The target was an RNA polymerase sigma factor from Sedimentibacter, possibly a single domain of it: MIFYLSLIDNQEDKDKFEYIYTNFRHTMLYEAKYILRDEDMAEDAVHEAFIKIIKNISKISTENRNRLRSLLVLIVKQKSIDMIRKNEKEETDYVENIEKIQDENEEIHDEVLDKVLSIHGVRHMMGIIAELEDAYKIPLELKLFHEYSNKEIAEILDLSEGHVRIRIFRARQQIIKKYEQENE

The starting design was a 67-residue minibinder: MRKERIRKAFELFVEAYREFRKKGYSPEEAKRLARFYLLLYGIDAGEDLSELMKEDPEVREEYRRLD

The two are predicted to dock like this:
Amino acid sequence: MIFYLSLIDNQEDKDKFEYIYTNFRHTMLYEAKYILRDEDMAEDAVHEAFIKIIKNISKISTENRNRLRSLLVLIVKQKSIDMIRKNEKEETDYVENIEKIQDENEEIHDEVLDKVLSIHGVRHMMGIIAELEDAYKIPLELKLFHEYSNKEIAEILDLSEGHVRIRIFRARQQIIKKYEQENE
Amino acid sequence: MRKERIRKAFELFVEAYREFRKKGYSPEEAKRLARFYLLLYGIDAGEDLSELMKEDPEVREEYRRLD
């Protein structure tokens, strides 16, 4: 902990980080170990997550413990996944998908929108989101439940803003496909 | 053009918000669910609505009154 506090300039942010570290380090390590199946790699992922937390400390709220826990879990999950995946081809996906994103965002999906507004739609929505791959789920949850901008998500996840938009777009497509397959 | 689309998105957001409020969701939950609704519509409410509220005091006030 002393190392991390040395990276922080003001006392308010030091107190915030100390609270996060003390209360959530074990939870983050557990999540990292579950993904990585390697204790040393999991410690490295938690370390990288704390560095990211420090860089973004002013944007992190500690007022709701459950929301904070969810955010910290998302950050450490992303760092764990990054350690597994070395040579991701992010630029190719970005270029190919820009034109598709523009076209599909303008398409209206009235039947899906009606299902979302149904009395059971929210419960079903949460189930669909829970089934998404982490590459799409993590940026989506940061956007929707933690209300970060695309720029903030990009900084937290070490992605370009364009890649954040692509991943949220793909999350949207998968959600729509799941709803369409359900023929109510 | 762009502003017209964003203004339409705000109207849809308010409509979705009110439907979720009728179902018993809190103001904060209903706002988050309305953002999800707009995402499925193809509009990023966190980016587009924030910009509109900076430029239009009536929109900003109407958003504030949703509670």
């Amino acid at each position: 902990m002393i190392f991390y506090l040395s990276l922080i300039d003001n006392q308010e942010d030091k107190d915030k980080f100390e609270y996060i570290y003390t209360n959530f380090r074990h939870t983050m390590l557990y999540e990292a170990k579950y993904i990585l199946r390697d204790e040393d790699m999991a410690e490295d992922a938690v370390h990288e997550a704390f560095i990211k937390i420090i860089k973004n400390i002013s944007k992190i709220s500690t007022e709701n413990r459950n929301r904070l826990r969810s955010l910290l879990v998302l950050i450490v999950k992303q760092k764990s996944i990054d350690m597994i995946r070395k040579n991701e081809k992010e630029e190719t996906d970005y270029v190919e998908n820009i034109e598709k994103i523009q076209d599909e965002n303008e398409e209206i999906h009235d039947e899906v929108l009606d299902k979302v507004l149904s009395i059971h739609g929210v419960r079903h929505m949460m189930g669909i989101i829970a089934e998404l791959e982490d590459a799409y789920k993590i940026p989506l949850e940061l956007k929707l439940f933690h209300e970060y901008s695309n720029k903030e998500i990009a900084e937290i996840l070490d992605l370009s803003e364009g890649h954040v938009r692509i991943r949220i777009f793909r999350a949207r497509q998968q959600i729509i496909k799941k709803y369409e397959q359900e023929n109510e | 053009m762009r502003k017209e689309r964003i203004r339409k998105a705000f109207e849809l957001f308010v409509e979705a918000y009110r439907e979720f409020r009728k179902k018993g969701y809190s103001p904060e939950e209903a706002k988050r669910l309305a953002r999800f609704y707009l995402l499925l519509y193809g509009i990023d409410a966190g980016e587009d609505l924030s910009e509109l509220m900076k430029e239009d005091p009536e929109v900003r006030e109407e958003y504030r009154r949703l509670d």

All structures and binding changes described here were computed predictions, not experimental observations.

The first mutant changed the binder's second helix with L40→V. L40 had rested against target I175, with a backbone hydrogen bond to target R172. Against the starting design, which served as the template, the change was predicted to leave a far poorer binder. No reliable bound structure emerged. Valine is shorter than leucine and less comfortable in a helix, so it may have weakened both the packing and the backbone geometry.

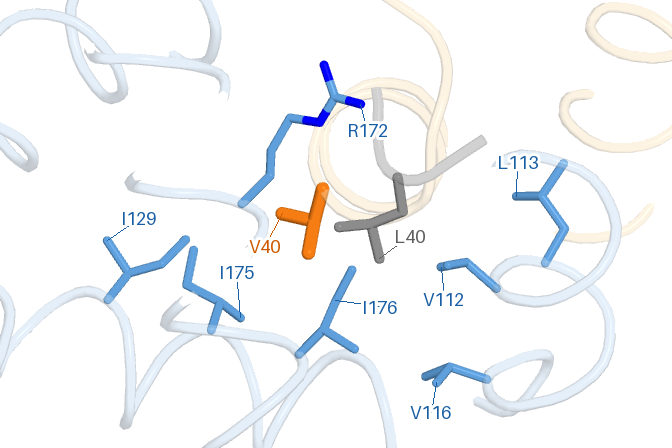
L40→V is shown with the old side chain in gray, the new one in orange and target residues, including R172 and I175, in blue. Here and below, any dashes link polar atoms that lie close in one sampled model; the discussion ignores those that don't recur across predictions.

The second mutant paired R35→Q with F36→W. Binder R35 had formed a salt bridge with target E147, while F36 sat among the target's hydrophobic M125, I129, L144 and I175. The prediction for the pair was a large loss, with no dependable placement of the binder. Tryptophan may have overfilled that pocket, but its effect could not be separated from removing the charge.

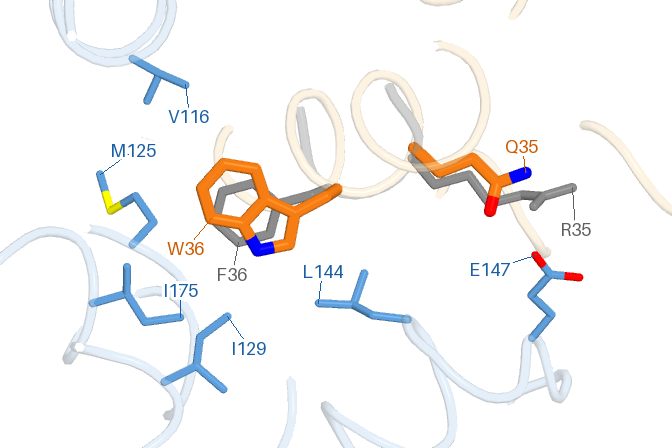
F36→W and R35→Q are shown with target M125, I129, L144, E147 and I175.

Next came F20→Y, K23→M and F36→P. On the binder's first helix, F20 had touched target V122 and K23 target I119, while F36 filled the hydrophobic pocket. The computed effect on binding was strongly negative, and the bound arrangement was uncertain. Proline was a plausible culprit, since it lacks the backbone NH needed in mid-helix, though the other changes may have contributed.

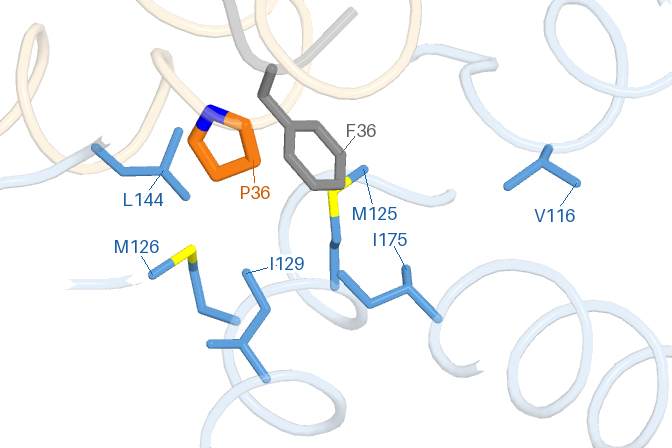
F36→P is shown with target M125, I129, L144 and I175.

The fourth mutant carried F20→H and Y37→W, replacing binder rings that lay against target V122 and L117, respectively. Together they produced weaker predicted binding. H20 only grazed target L117, and W37 settled against target L113 and V116. The more polar histidine may have suited this greasy surface poorly, although neither change was tested alone.

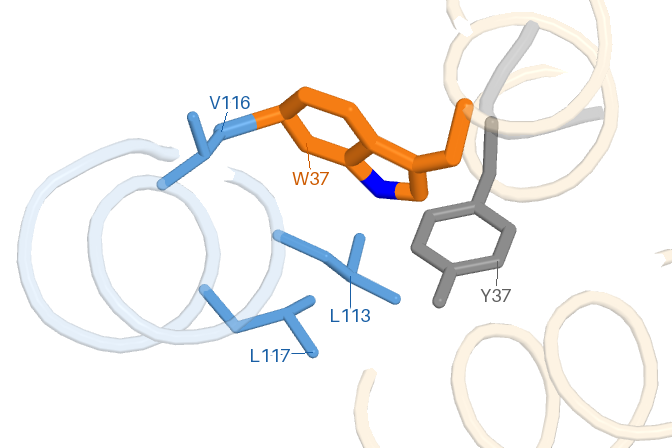
Y37→W is shown with target L113, V116 and L117.

R35→H, F36→H and L39→V were then combined. Binder R35 had paired with target E147 and F36 had occupied the pocket; L39 had touched target L144 and I168, its backbone hydrogen-bonded to target R172. Compared with the template, this mutant was expected to bind far more poorly. Its contacts could not be assigned with confidence, but smaller side chains, including a polar one in the pocket, probably covered the hydrophobic surface less well.

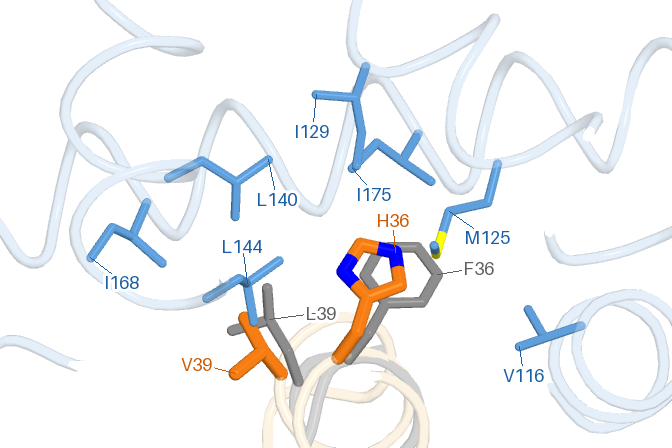
F36→H and L39→V are laid onto the template's pose, with target M125, L144, I168 and I175.

The sixth mutant brought together L39→F, L40→F and E47→M. The binder's leucines had packed against target L144, I168 and I175, while E47, in the third helix, made a salt bridge to target K143 and a hydrogen bond to the backbone of target N150. The modelled result was a loss of binding, without a trustworthy structure. The rigid rings may have fitted worse than leucine, and methionine could not reproduce glutamate's polar bonds.

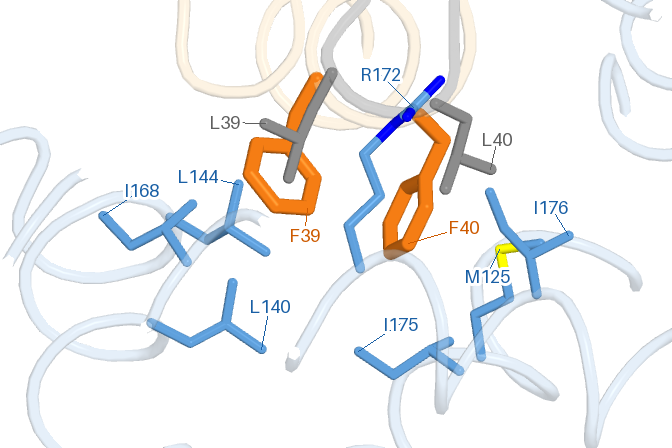
L40→F and L39→F are shown with target L144, I168, R172 and I175.

F36→Y alone added a hydroxyl to the binder ring lying among target M125, I129, L144 and I175. Its predicted effect was strongly negative, and no convincing complex formed in the model. Here the loss belonged to a single change. The likely reason was that the pocket offered the hydroxyl too little room, or no partner to repay the cost of leaving water.

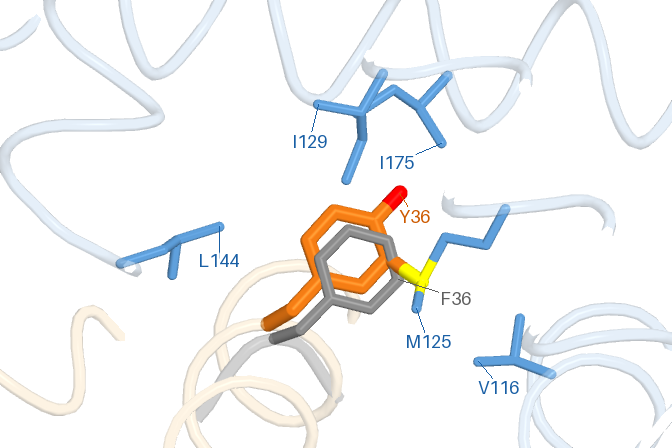
F36→Y is shown with target V116, M125, I129, L144 and I175.

E47→Y replaced the binder glutamate that engaged target K143, S149 and N150. It produced essentially unaltered binding in the prediction, so the template was retained. Y47 found no lasting contact, but the binder shifted, and its D48 took over pairing with target K143 as its D44 let go. A nearby acid may thus have compensated for the missing one.

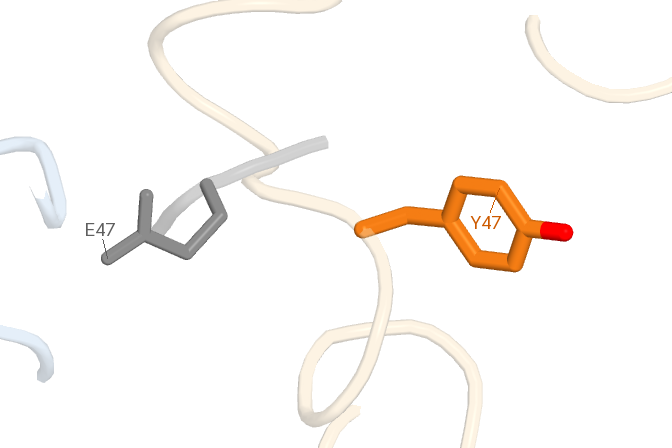
E47→Y is shown with the old binder laid onto the new pose and no target residue near enough to draw.

The ninth mutant joined E19→P to L40→F. Binder E19, in the first helix, had no steady contact with the target, whereas L40 met target R172 and I175. Against the template, the pair was predicted to make a far poorer binder, with no reliable pose. Proline could have damaged the helix even without touching the target, and phenylalanine may again have fitted badly.

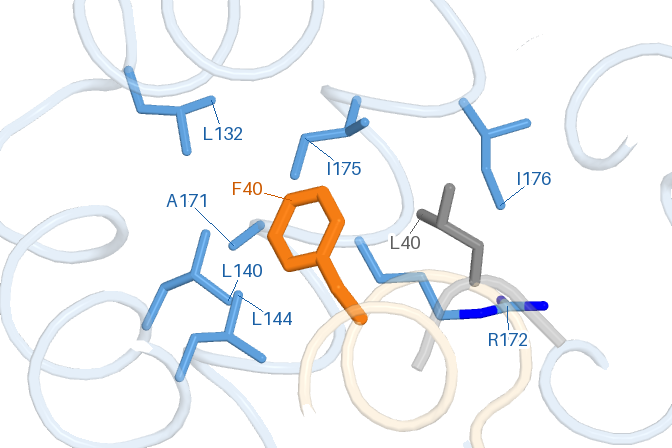
L40→F is laid onto the template's pose, with target L140, L144, R172 and I175.

R32→P altered an earlier turn of the binder's second helix, where R32 had leaned on target F145 close to the positive charge of target R67. The prediction was a gain, and this mutant became the template. P32 kept the contact with target F145. The binder shifted, its Y25 and R35 forming hydrogen bonds to the backbones of target G121 and L144, while its F20 and L39 lost some packing. Relief of charge repulsion or the new seating may have outweighed proline's usual cost in a helix.

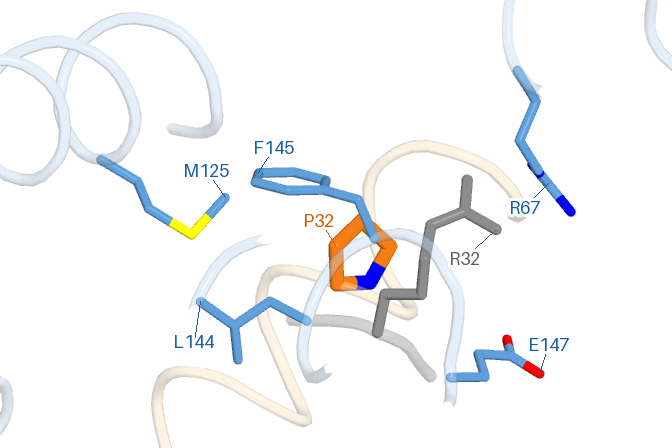
R32→P is shown with target R67, L144 and F145.

On this template, R35→L removed a binder arginine that formed a salt bridge with target E147 and a hydrogen bond to the backbone of target L144. The computed effect was about neutral, and the change was not kept. L35 still lay against target L144, suggesting that hydrophobic packing could stand in for the polar bonds.

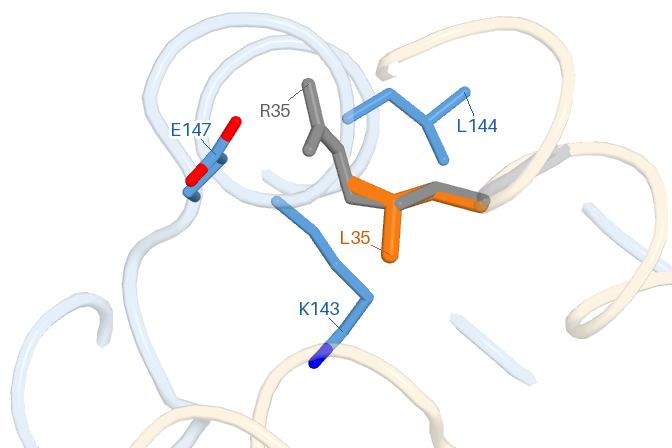
R35→L is shown with target K143, L144 and E147.

The twelfth mutant combined K31→R and S50→Y. Binder K31 had only brushed target E147, and S50, in the third helix, scarcely reached target S149 and E152. The pair produced tighter predicted binding, and both were carried forward. R31 formed a salt bridge with target E147, while Y50 packed against target S149 and hydrogen-bonded to target E152. Binder I43 also gained packing. Longer side chains apparently closed gaps, though neither could be credited alone.

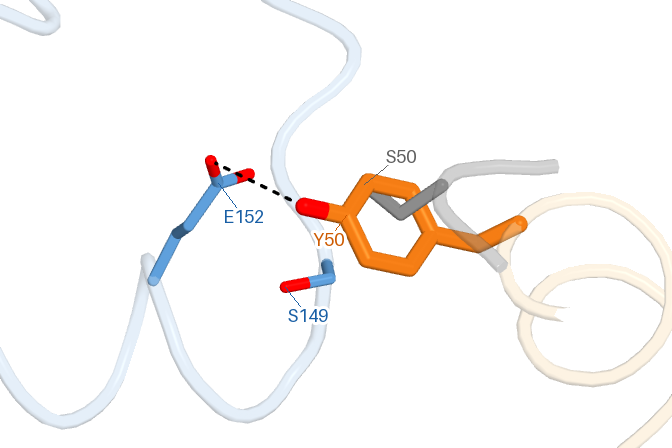
S50→Y is shown with target S149 and E152.

L40→F was next paired with Y63→F. Binder L40 now touched target V116, I175 and Y179 and kept its backbone bond to target R172; Y63, in the fourth helix, hydrogen-bonded to target E147. Relative to the template, the mutant was predicted to be a far poorer binder. F40 found hydrophobic neighbours, including target V112 and I176, but both hydrogen bonds disappeared. Every mutant containing L40→F had lost ground, which suggested a poor fit without isolating it.

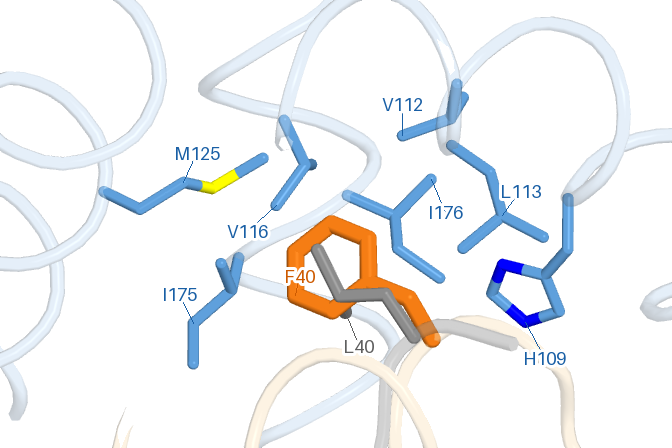
L40→F is shown with target V112, V116, I175 and I176.

F36→L replaced the binder ring that now contacted target V116, I119, M125, L144 and I175. The modelled verdict was no real change, and the template kept F36. L36 packed against target I129 and L144 as the binder shifted, gaining some contacts and losing others. The pocket therefore seemed to accept a suitably sized hydrophobic side chain without demanding an aromatic one.

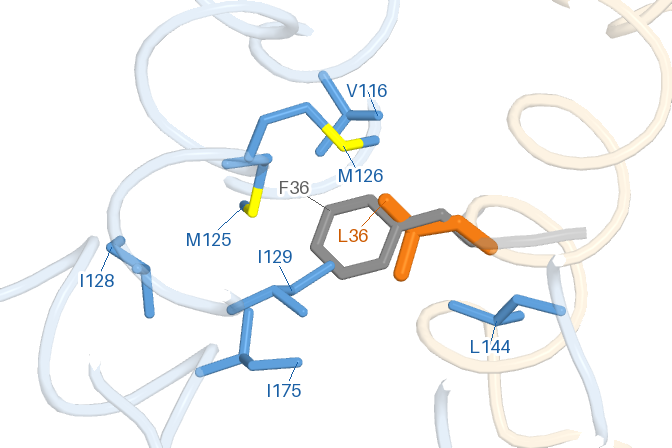
F36→L is shown with target M125, I129, L144 and I175.

L33→I altered a second-helix binder residue lying against target G121, V122 and M125. The predicted effect on binding was negative. I33 retained target V122 and M125 but lost G121, and binder I43 came away from target I168, F169 and R172. Because leucine and isoleucine are isomers, shape was the likely cause: branching nearer the backbone may have disturbed how the helix sat.

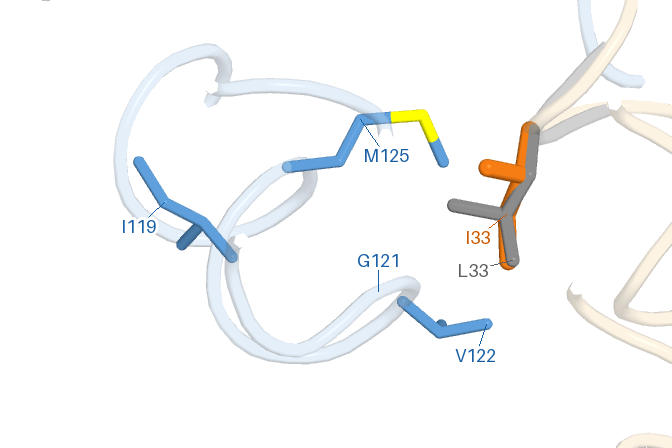
L33→I is shown with target G121, V122 and M125.

The sixteenth mutant carried A16→L and E47→M. Binder A16 had hardly reached target L117, while E47 engaged target K143, S149 and N150. These changes produced weaker computed binding. L16 did pack against target L117, but M47 merely skimmed target D103, and the shifted binder lost packing at F36, Y37 and I43. Since E47→Y had been tolerated on an earlier template, the rearrangement may have mattered more than the lost charge.

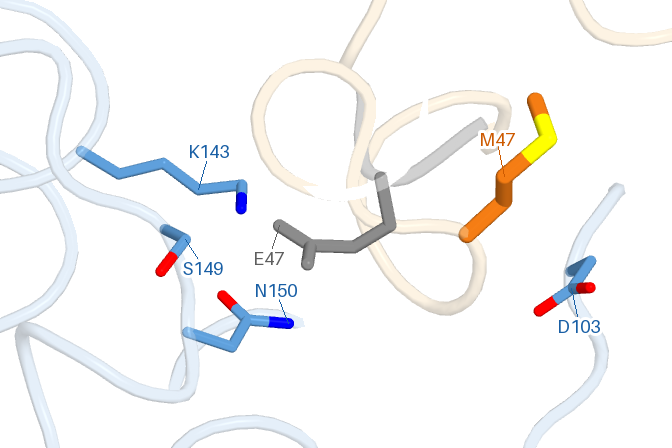
E47→M is shown with target D103, K143, S149 and N150.

F36→K put a lysine where the binder's ring had met target M125, L144, I175 and their neighbours. Against the template, it was predicted to leave a far poorer binder, and no credible bound structure resulted. Burying a charge without a partner is costly, which would explain why lysine fared so differently from leucine.

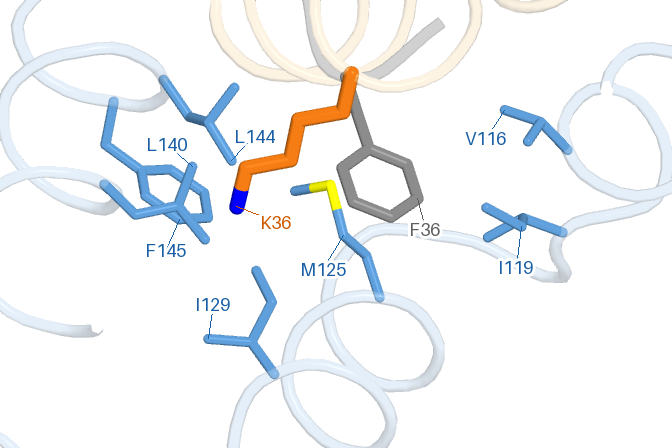
F36→K is laid onto the template's pose, with target V116, M125, I129 and L144.

R35→L returned alongside A45→P and E51→D. Binder R35 had touched target L144 and paired with target E147; A45 and E51, in the third helix, had no persistent target contacts. The prediction was a gain, and all three changes were kept. L35 packed against target L144 and E147, P45 met target K143, and D51 still had no steady partner. Binder D44 gained bonds to target K143 and N150, although binder L39 and I43 lost some packing. Proline at the start of the helix may have steadied neighbouring D44, but its contribution was not isolated.

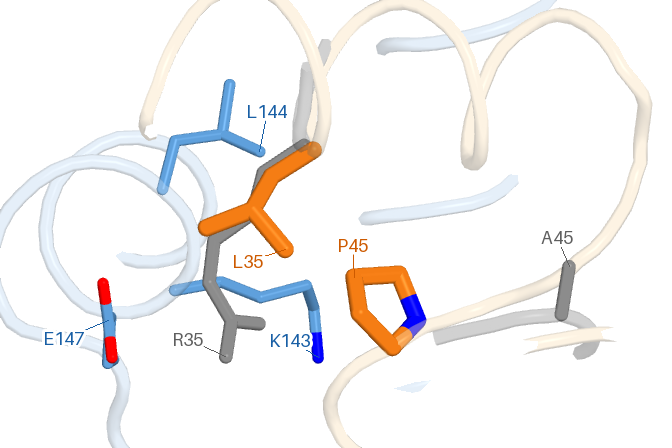
R35→L and A45→P are shown with target K143, L144 and E147.

That mutant was the best design overall, predicted to bind far better than the start and with a confidently modelled interface. It carried K31→R, R32→P, R35→L, A45→P, S50→Y and E51→D, giving this sequence: MRKERIRKAFELFVEAYREFRKKGYSPEEARPLALFYLLLYGIDPGEDLYDLMKEDPEVREEYRRLD

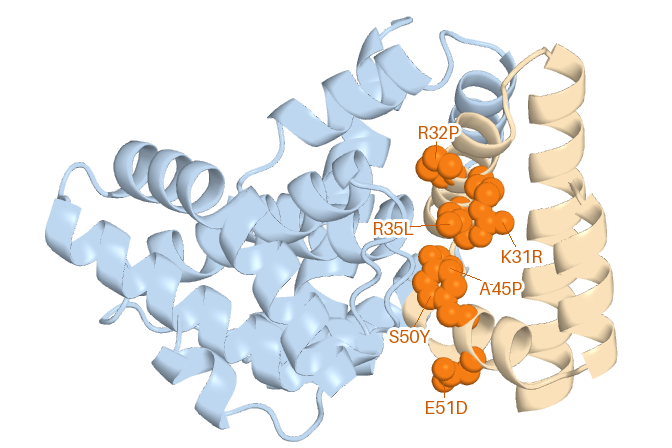
The whole final complex is shown with the target in pale blue, the binder in pale orange and side chains that differ from the start as orange spheres.

The predictions favored a binder whose second helix presented a closely fitted hydrophobic face. Position 36 needed phenylalanine or leucine for the pocket around target M125, I129, L144 and I175. Leucine was preferred at 33, against target G121, V122 and M125, and at 40, against target I175 and Y179. Binder F20, Y37 and L39 extended this face, though they were only varied alongside other changes, and the backbone at 39 and 40 hydrogen-bonded to target R172.

Around that core, the predictions favored proline over arginine at binder position 32, near target F145 and R67. As parts of combinations, they also favored arginine at 31 facing target E147, tyrosine at 50, and proline at 45 beside the binder's D44, which engaged target K143 and N150. Positions 35 and 47 each tolerated losing a salt bridge. The changes to avoid were a hydroxyl or positive charge at 36 and β-branched side chains at 33 or 40, and, less certainly, a bulky ring at 40, tryptophan or histidine at 36, and proline at 19 or 36.